The target is an archaeal protein containing an AraC-type arabinose-binding/dimerisation domain. Its site combines strands bearing isoleucine and histidine, a helical face of leucines and aromatic residues, and loops rich in glutamate.

Target sequence: MKNMKKLTVLDSIENSPGVETLEGKIGPLISGNKGSAHYIVMYPDQYCEPHTHPTESIIYTAKGEWVLNSGEKRYHMKEGSLFFMPPNIETGYEVPFTNPVTLLIIKFEGESDPEEFMKYLEGLKGRLSENEQKGEIFKISSLPMNHPARLFSEKIKLIEN

The starting design is a three-helix minibinder of 63 residues: MRYEDLSRTDRIILDLAELLYRGASYFGSGFQIWVLAKREGLTPAEIRRLYALAQELRREARR

Backbone model:
């Protein structure tokens, strides 16, 4: 037996340590030998344009609602929603609702050291702060009125009411 | 070829690709690296090269 991990219990994924990033609050949860769990808390009015990732994830919506964007499609995600994020496929998102969103993220990249993860996130944050970025390109409210993210969120709100 | 022999653009691509690959086991790097690449003035093609290189570095590290 090459690797052993002790039984680890986390009573809740809420209020875990994390780093406030351009995408929201991100942090580690628990790690096994073959994979790990991470989280993100995303905030109202947040917008992240489509971009790619080098590794896959399976992502569960633990709290709140948001919109997943991939290609020319948008998906209204809510508590209980689950999706597979392939590597090298452009994905983006927005939070056109009034409550924060919590996503549980499962990675399949082996063990993930929480302290190294926090250091990595802090390093990214520090590097971005040196090149100061206004939040306008990261907010739904800063997008043109005819932007697909704004159009979709207005459509959802009309249907729901 | 050595790092100091690379063009400025190629050094940026390599540096960001290594940063992205080092975070391959973590969530939270994709968008931030994307923003850094755009701030450095990389074209869409150069960003694709960055991401492809990160994948290659990851594959080589896992072998």
């Amino acid at each position: 037996m090459k690797n052993m991990k002790k039984l680890t219990v986390l009573d809740s994924i809420e209020n875990s340590p994390g780093v406030e990033t351009l995408e929201g609050k991100i942090g580690p949860l628990i790690s096994g030998n073959k994979g790990s769990a991470h989280y993100i808390v995303m905030y109202p009015d947040q917008y992240c344009e489509p971009h790619t990732h080098p590794t896959e994830s399976i992502i569960y919506t633990a709290k709140g609602e948001w919109v997943l964007n991939s290609g020319e499609k948008r998906y209204h995600m809510k508590e209980g929603s689950l999706f597979f994020m392939p590597p090298n496929i452009e994905t983006g998102y927005e939070v056109p609702f009034t409550n924060p969103v919590t996503l549980l993220i499962i990675k399949f990249e082996g063990e993930s050291d929480p302290e190294e993860f926090m250091k990595y996130l802090e390093g990214l944050k520090g590097r971005l702060s040196e090149n100061e970025q206004k939040g306008e390109i990261f907010k739904i409210s800063s997008l043109p009125m005819n932007h697909p993210a704004r159009l979709f969120s207005e459509k959802i709100k009309l249907i729901e009411n | 070829m050595r790092y100091e022999d690379l063009s400025r653009t190629d050094r940026i691509i390599l540096d960001l690709a290594e940063l992205l690959y080092r975070g391959a086991s973590y969530f939270g790097s994709g968008f931030q690296i994307w923003v850094l690449a755009k701030r450095e003035g990389l074209t869409p093609a150069e960003i694709r090269r960055l991401y492809a290189l990160a994948q290659e570095l990851r594959r080589e590290a896992r072998r």

All structures and effects on binding here are computed rather than measured, so they may be mistaken. Each mutant is made from, and compared with, the best design so far, called the incumbent.

## Mutant 1: S29Y, Y51S

The changes S29Y and Y51S are predicted to impair binding. In the binder, Ser29 of helix 2 rests against target Tyr120, and Tyr51 of helix 3 against target Thr52. Both replacements only graze the target. Position 29 may lack room for a ring, while serine at 51 seems too short to pack. The starting design stays.

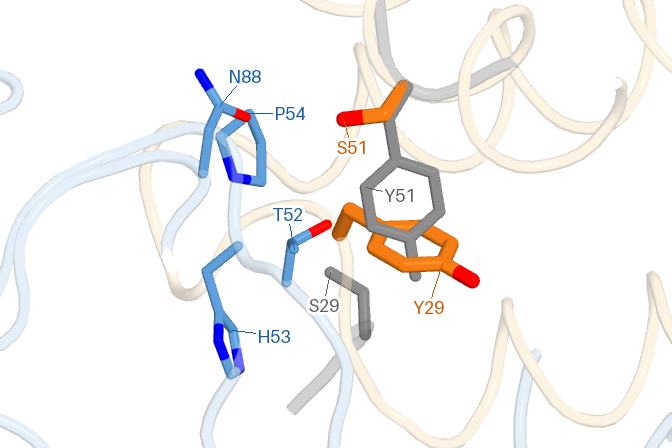
S29Y and Y51S near target Thr52, His53 and Pro54, with the old binder overlaid on the new pose, old side chains gray, new ones orange and target residues blue. In every panel, a dashed line is a polar contact in that particular model; some don't hold up in repeat predictions, and the text doesn't count them.

## Mutant 2: Y26D, R58Y

With Y26D and R58Y, predicted affinity falls. Tyr26, in the binder's first loop, lies against target His38, Phe117 and Tyr120, whereas aspartate meets only target Lys107. In helix 3, replacing Arg58 removes a salt bridge to target Glu109. Losing either the aromatic packing or the charge pair could explain the result.

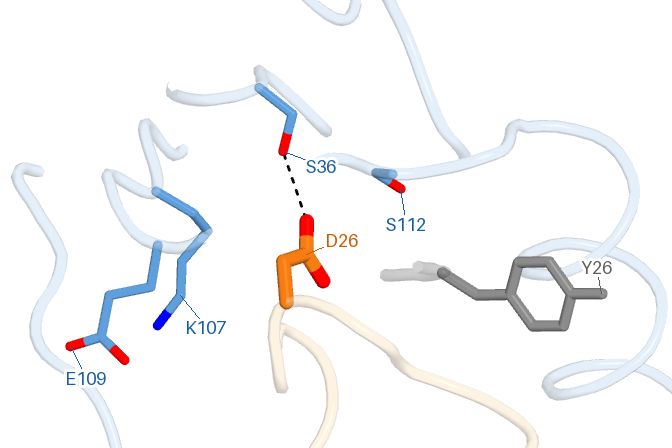
Y26D among target Ser36, Lys107, Glu109 and Ser112, with the old binder overlaid on the new pose.

## Mutant 3: A24R, Y26F

Combining A24R and Y26F leaves predicted affinity about the same, and the incumbent stays. Arginine at loop position 24 loses alanine's backbone hydrogen bond to target Thr55. Phe26 still meets target Phe117 and Tyr120, which suggests that the ring matters more here than the hydroxyl.

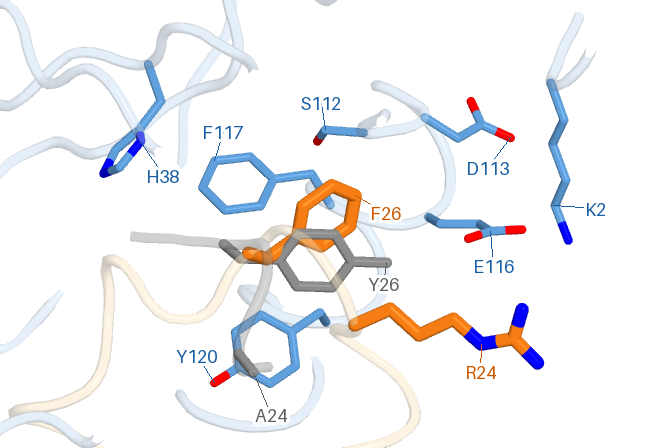
Y26F and A24R, with target His38, Ser112, Glu116, Phe117 and Tyr120.

## Mutant 4: R39I, Q55Y

Predicted affinity falls when R39I accompanies Q55Y. Arg39 in helix 2 only skims the target, while isoleucine settles against target Asn131. In helix 3, tyrosine adds contact with target Pro87 and Asn88 but gives up the hydrogen bond from Gln55 to the backbone of target Pro54. Extra packing may not repay a lost polar bond.

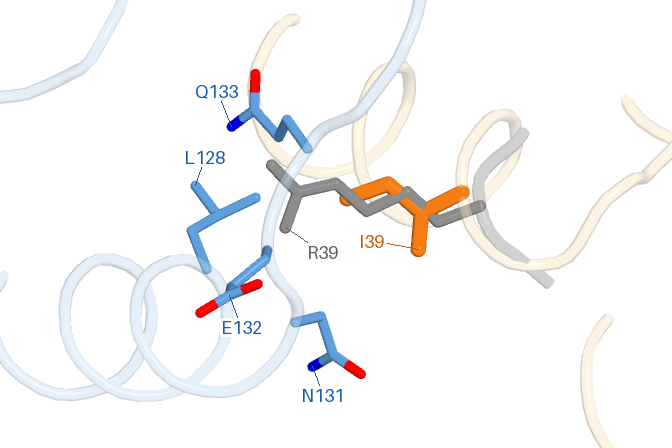
R39I beside target Leu128, Asn131, Glu132 and Gln133.

## Mutant 5: F31M, R39Y

Together, F31M and R39Y are predicted to impair binding. Phe31 of helix 2 sits in a pocket formed by target Leu22, Glu23, Cys48, His51 and Phe138. Methionine gains a backbone hydrogen bond to His51 but loses Leu22, and binder Tyr39 leans on target Asn131. A flexible chain may fill the pocket less well than a flat ring.

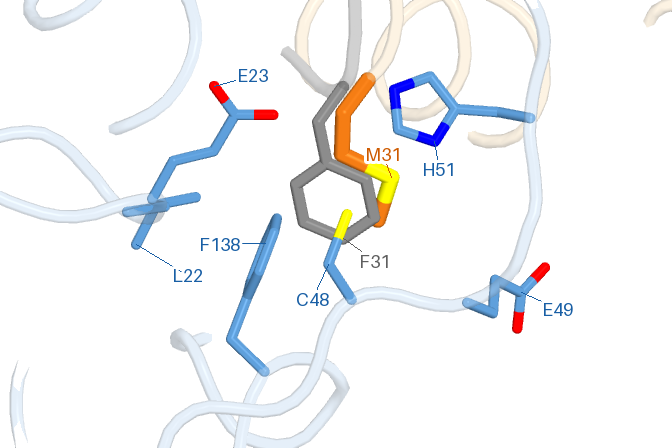
F31M among target Leu22, Glu23, Cys48, His51 and Phe138.

## Mutant 6: Q32I, L36R

With Q32I and L36R, predicted affinity falls sharply. In the incumbent's helix 2, Gln32 contacts target Thr21, Leu124 and Leu128, and Leu36 contacts target Arg127 and Leu128. The mutant cannot be placed reliably, so its contacts are unknown. Arginine might be repelled by target Arg127, and branched isoleucine might fit poorly where glutamine lies.

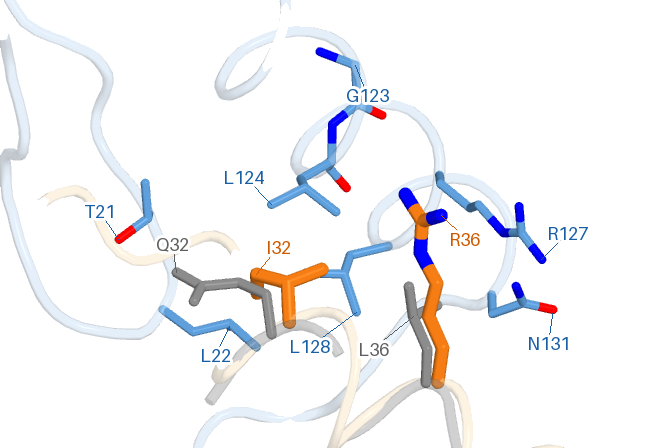
Q32I and L36R overlaid on the earlier design's pose, near target Thr21, Leu124, Arg127 and Leu128.

## Mutant 7: F27I, W34L

The pair F27I and W34L makes little difference to predicted binding and is not kept. At loop position 27, isoleucine still touches target His38 but loses the backbone hydrogen bond to it, along with packing against target Ile26, Ile40 and Ile105. In helix 2, Leu34 touches target Glu49 without tryptophan's hydrogen bond. Neither large ring appears essential, despite their extensive contacts.

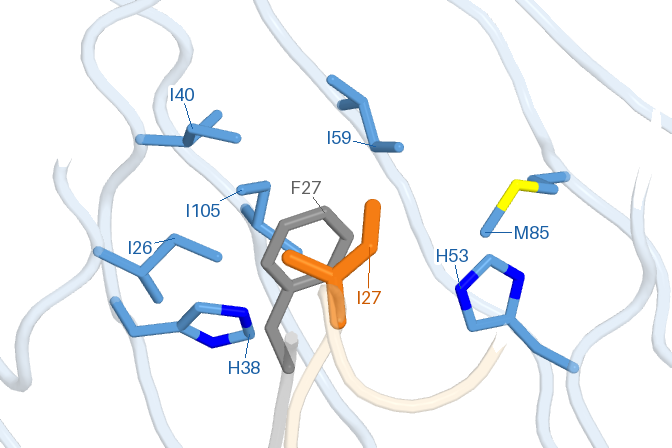
F27I with target Ile26, His38, Ile40 and Ile105.

## Mutant 8: G23K, S25N

Introducing G23K and S25N is predicted to impair binding. The original small residues, where helix 1 runs into the loop, hardly reach the target. Lys23 forms a salt bridge with target Glu116, and Asn25 hydrogen-bonds to the backbone of target Glu109. However, binder Leu19 loses its backbone hydrogen bond to target Tyr120 and its contact with target Leu124, so the new bonds may come at the cost of shifting helix 1.

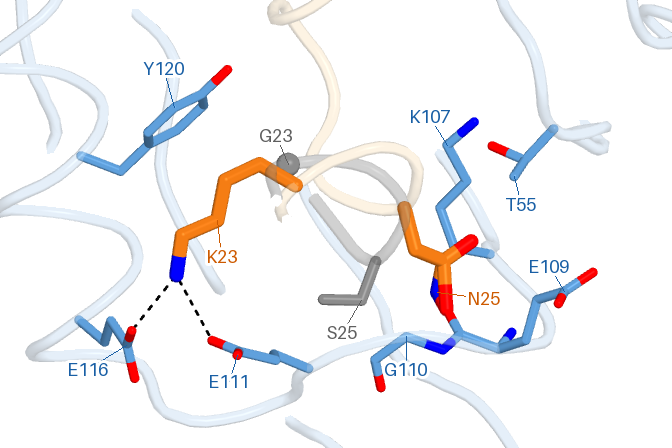
S25N and G23K near target Glu109, Glu116 and Tyr120.

## Mutant 9: Y26M, R58Q

For Y26M with R58Q, predicted affinity falls. Met26 keeps target His38 and Phe117 but misses Tyr120, and neutral Gln58 cannot form the salt bridge to target Glu109. As in mutant 2, the ring and the charge disappear together, so their contributions cannot be separated.

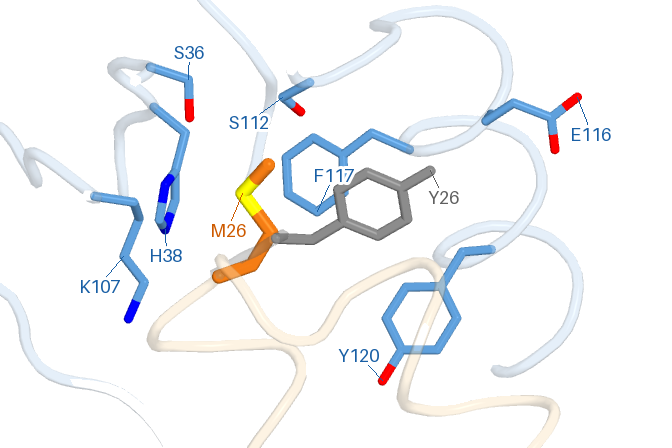
Y26M beside target His38, Phe117 and Tyr120.

## Mutant 10: F31H, R39E

F31H and R39E are predicted to impair binding severely. His31 makes a backbone hydrogen bond to target Glu23 but loses the pocket's hydrophobic Leu22 and Phe138. Glu39 finds no lasting partner. A polar ring probably suits this pocket poorly, and a negative charge may be unwelcome near target Glu132 and Glu136.

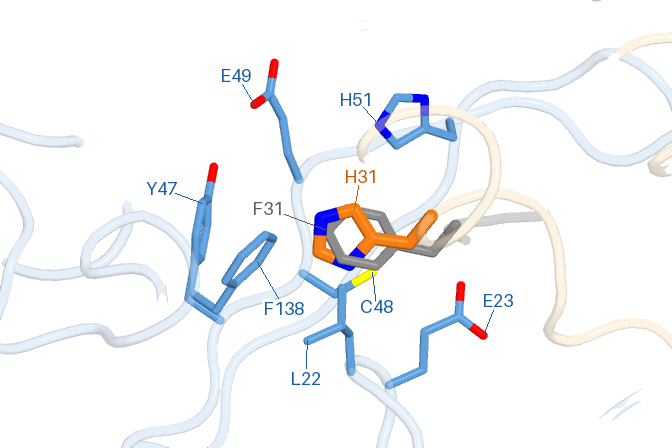
F31H among target Leu22, Glu23, Cys48, His51 and Phe138.

## Mutant 11: F27P, W34Y

With F27P and W34Y, predicted affinity rises, and this mutant becomes the incumbent. Pro27 retains packing against target His38 and Ile105, gives up Ile26 and Ile40, and adds Phe117. Tyr34 reproduces tryptophan's hydrogen bond to target Glu49 and its contact with target His51. The contacts alone do not explain the gain. Proline may stiffen the loop in a useful shape, though neither change is tested separately.

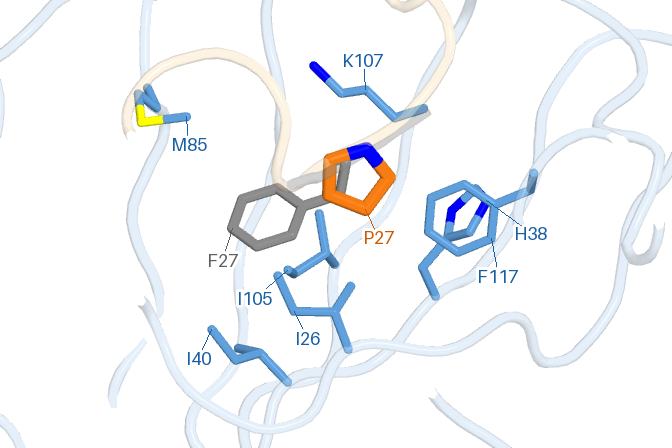
F27P with target Ile26, His38, Ile105 and Phe117.

## Mutant 12: L19K, Q55H

Predicted affinity falls with L19K and Q55H. In helix 1, Leu19 lies against target Leu124 and Arg127; lysine keeps the leucine contact but brings its positive charge close to the arginine, a likely source of repulsion. His55 preserves glutamine's hydrogen bonds to target Asn88 and the Pro54 backbone, yet no longer packs against that proline.

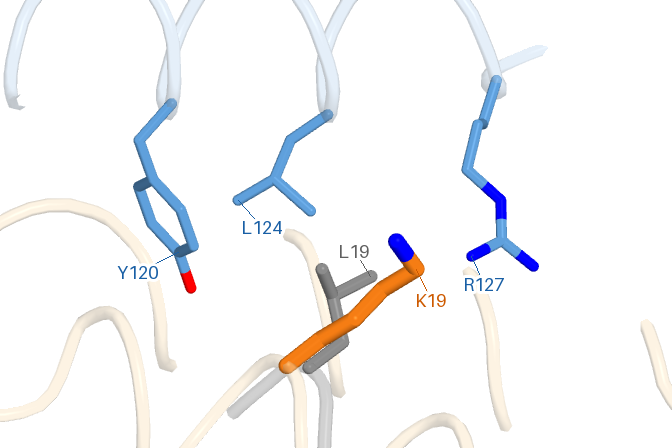
L19K beside target Tyr120, Leu124 and Arg127.

## Mutant 13: F31V, Y51S

Pairing F31V with Y51S is predicted to impair binding. Val31 touches the same pocket residues as phenylalanine, but presumably fills less of the space between them. Ser51 only brushes target Thr52, where tyrosine packs, and binder Lys38 loses its salt bridge to target Glu49.

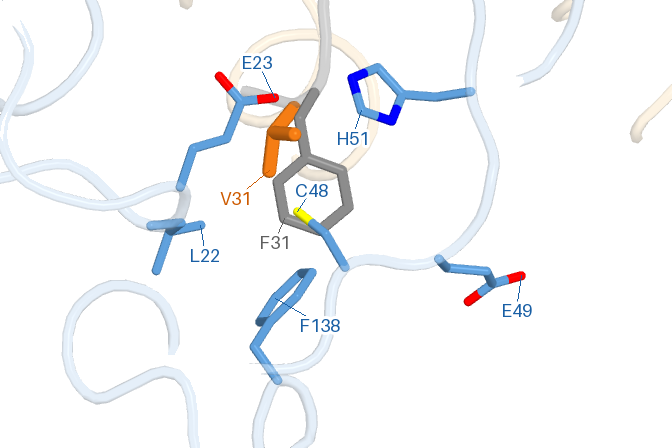
F31V among target Leu22, Cys48, Glu49, His51 and Phe138.

## Mutant 14: F31V, Q55Y

When F31V comes with Q55Y, predicted affinity falls again. Here Val31 loses target Cys48 and His51, while Tyr55 trades hydrogen bonds to target Pro54 and Asn88 for broader packing. The repeated losses suggest a preference for phenylalanine at 31, although a second change is always present.

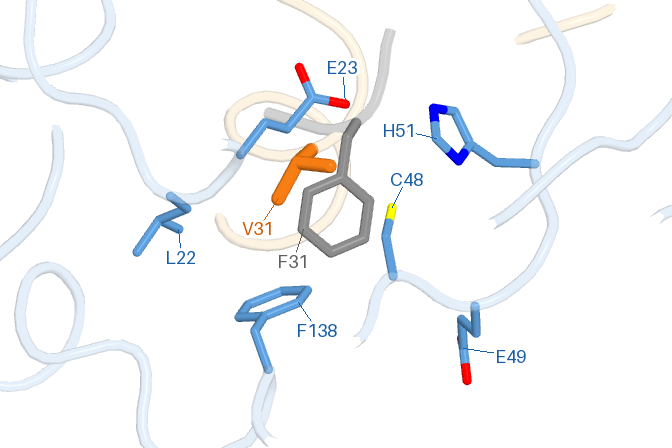
F31V with target Leu22, Glu23, Cys48, His51 and Phe138.

## Mutant 15: A24L, P44R

The changes A24L and P44R are predicted to improve binding, and both are carried forward. Leu24 keeps the backbone hydrogen bond to target Thr55 and adds packing against target Pro54 and Thr55. In helix 3, Pro44 has no stable contact, whereas the long, positive arginine forms a salt bridge with target Glu90. Either addition could account for the gain.

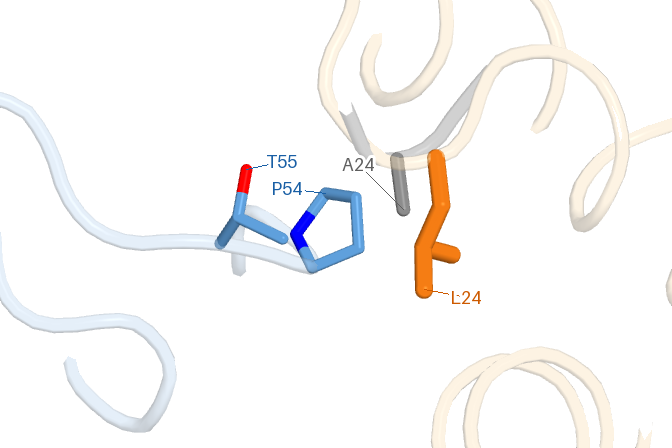
A24L beside target Pro54 and Thr55.

## Mutant 16: S29A, R48D

Predicted affinity rises with S29A and R48D, giving a new incumbent. Ala29 rests against target Tyr120 as serine does, and alanine generally favors a helix. In helix 3, Arg48 has no lasting contact and aspartate merely grazes target Thr52. These local contacts explain little. Elsewhere, binder Arg39 now engages target Leu128, Glu132 and Gln133, perhaps because helix 2 sits more snugly.

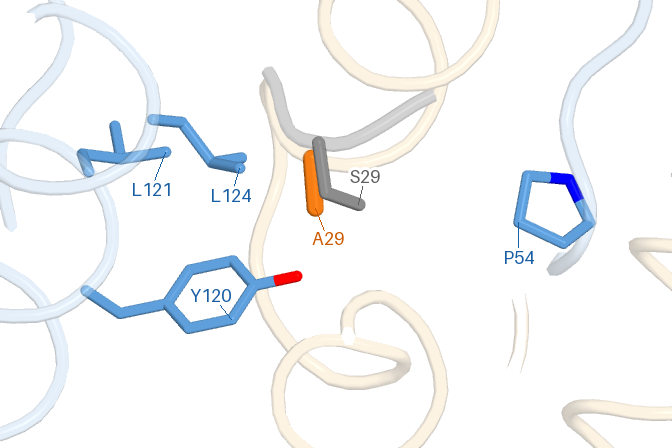
S29A near target Pro54, Tyr120, Leu121 and Leu124.

## The final design and the target's preferences

Mutant 16 is the best design overall, with predicted binding far better than at the start. It carries A24L, F27P, S29A, W34Y, P44R and R48D.

Final sequence: MRYEDLSRTDRIILDLAELLYRGLSYPGAGFQIYVLAKREGLTRAEIDRLYALAQELRREARR

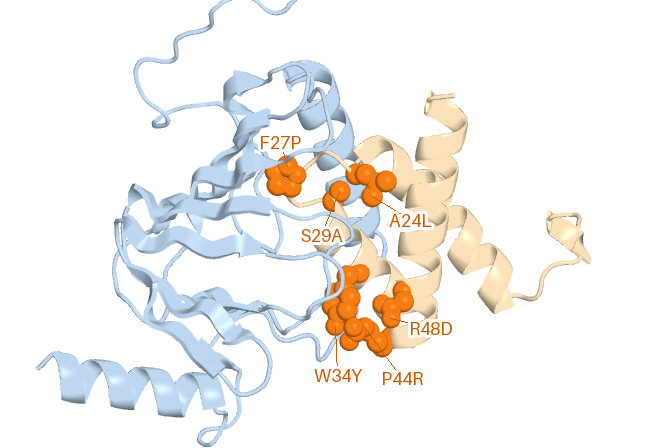
The whole final complex, with the target pale blue, the binder pale orange and side chains that differ from the start as orange spheres.

Because every mutant contains paired changes, preferences at single positions are inferences. The predictions favor an interface centered on binder helix 2, with phenylalanine at 31 filling its pocket and Gln32, Val35 and Leu36 covering the target's leucines. They favor a small residue at 29 against target Tyr120. Position 34 is more tolerant, with tyrosine joining binder Lys38 in bonding to target Glu49.

In helix 1 and the following loop, the predictions favor leucine at 19 and 24, small residues at 23 and 25, an aromatic ring at 26 and proline at 27. Around this core, they favor arginines at 39, 44 and 58, facing target Glu136, Glu90 and Glu109 respectively. Binder Tyr51 and Gln55 supply hydrogen bonds to the backbone of target Thr52 and Pro54.

The models argue against a smaller or polar residue at 31, bulk at 29, rings at 55, and losing the ring at 26 together with the charge at 58. They also disfavor positive charge near target Arg127, especially L36R combined with Q32I. New contacts appear most useful when they leave the core packing and its charge pairs in place.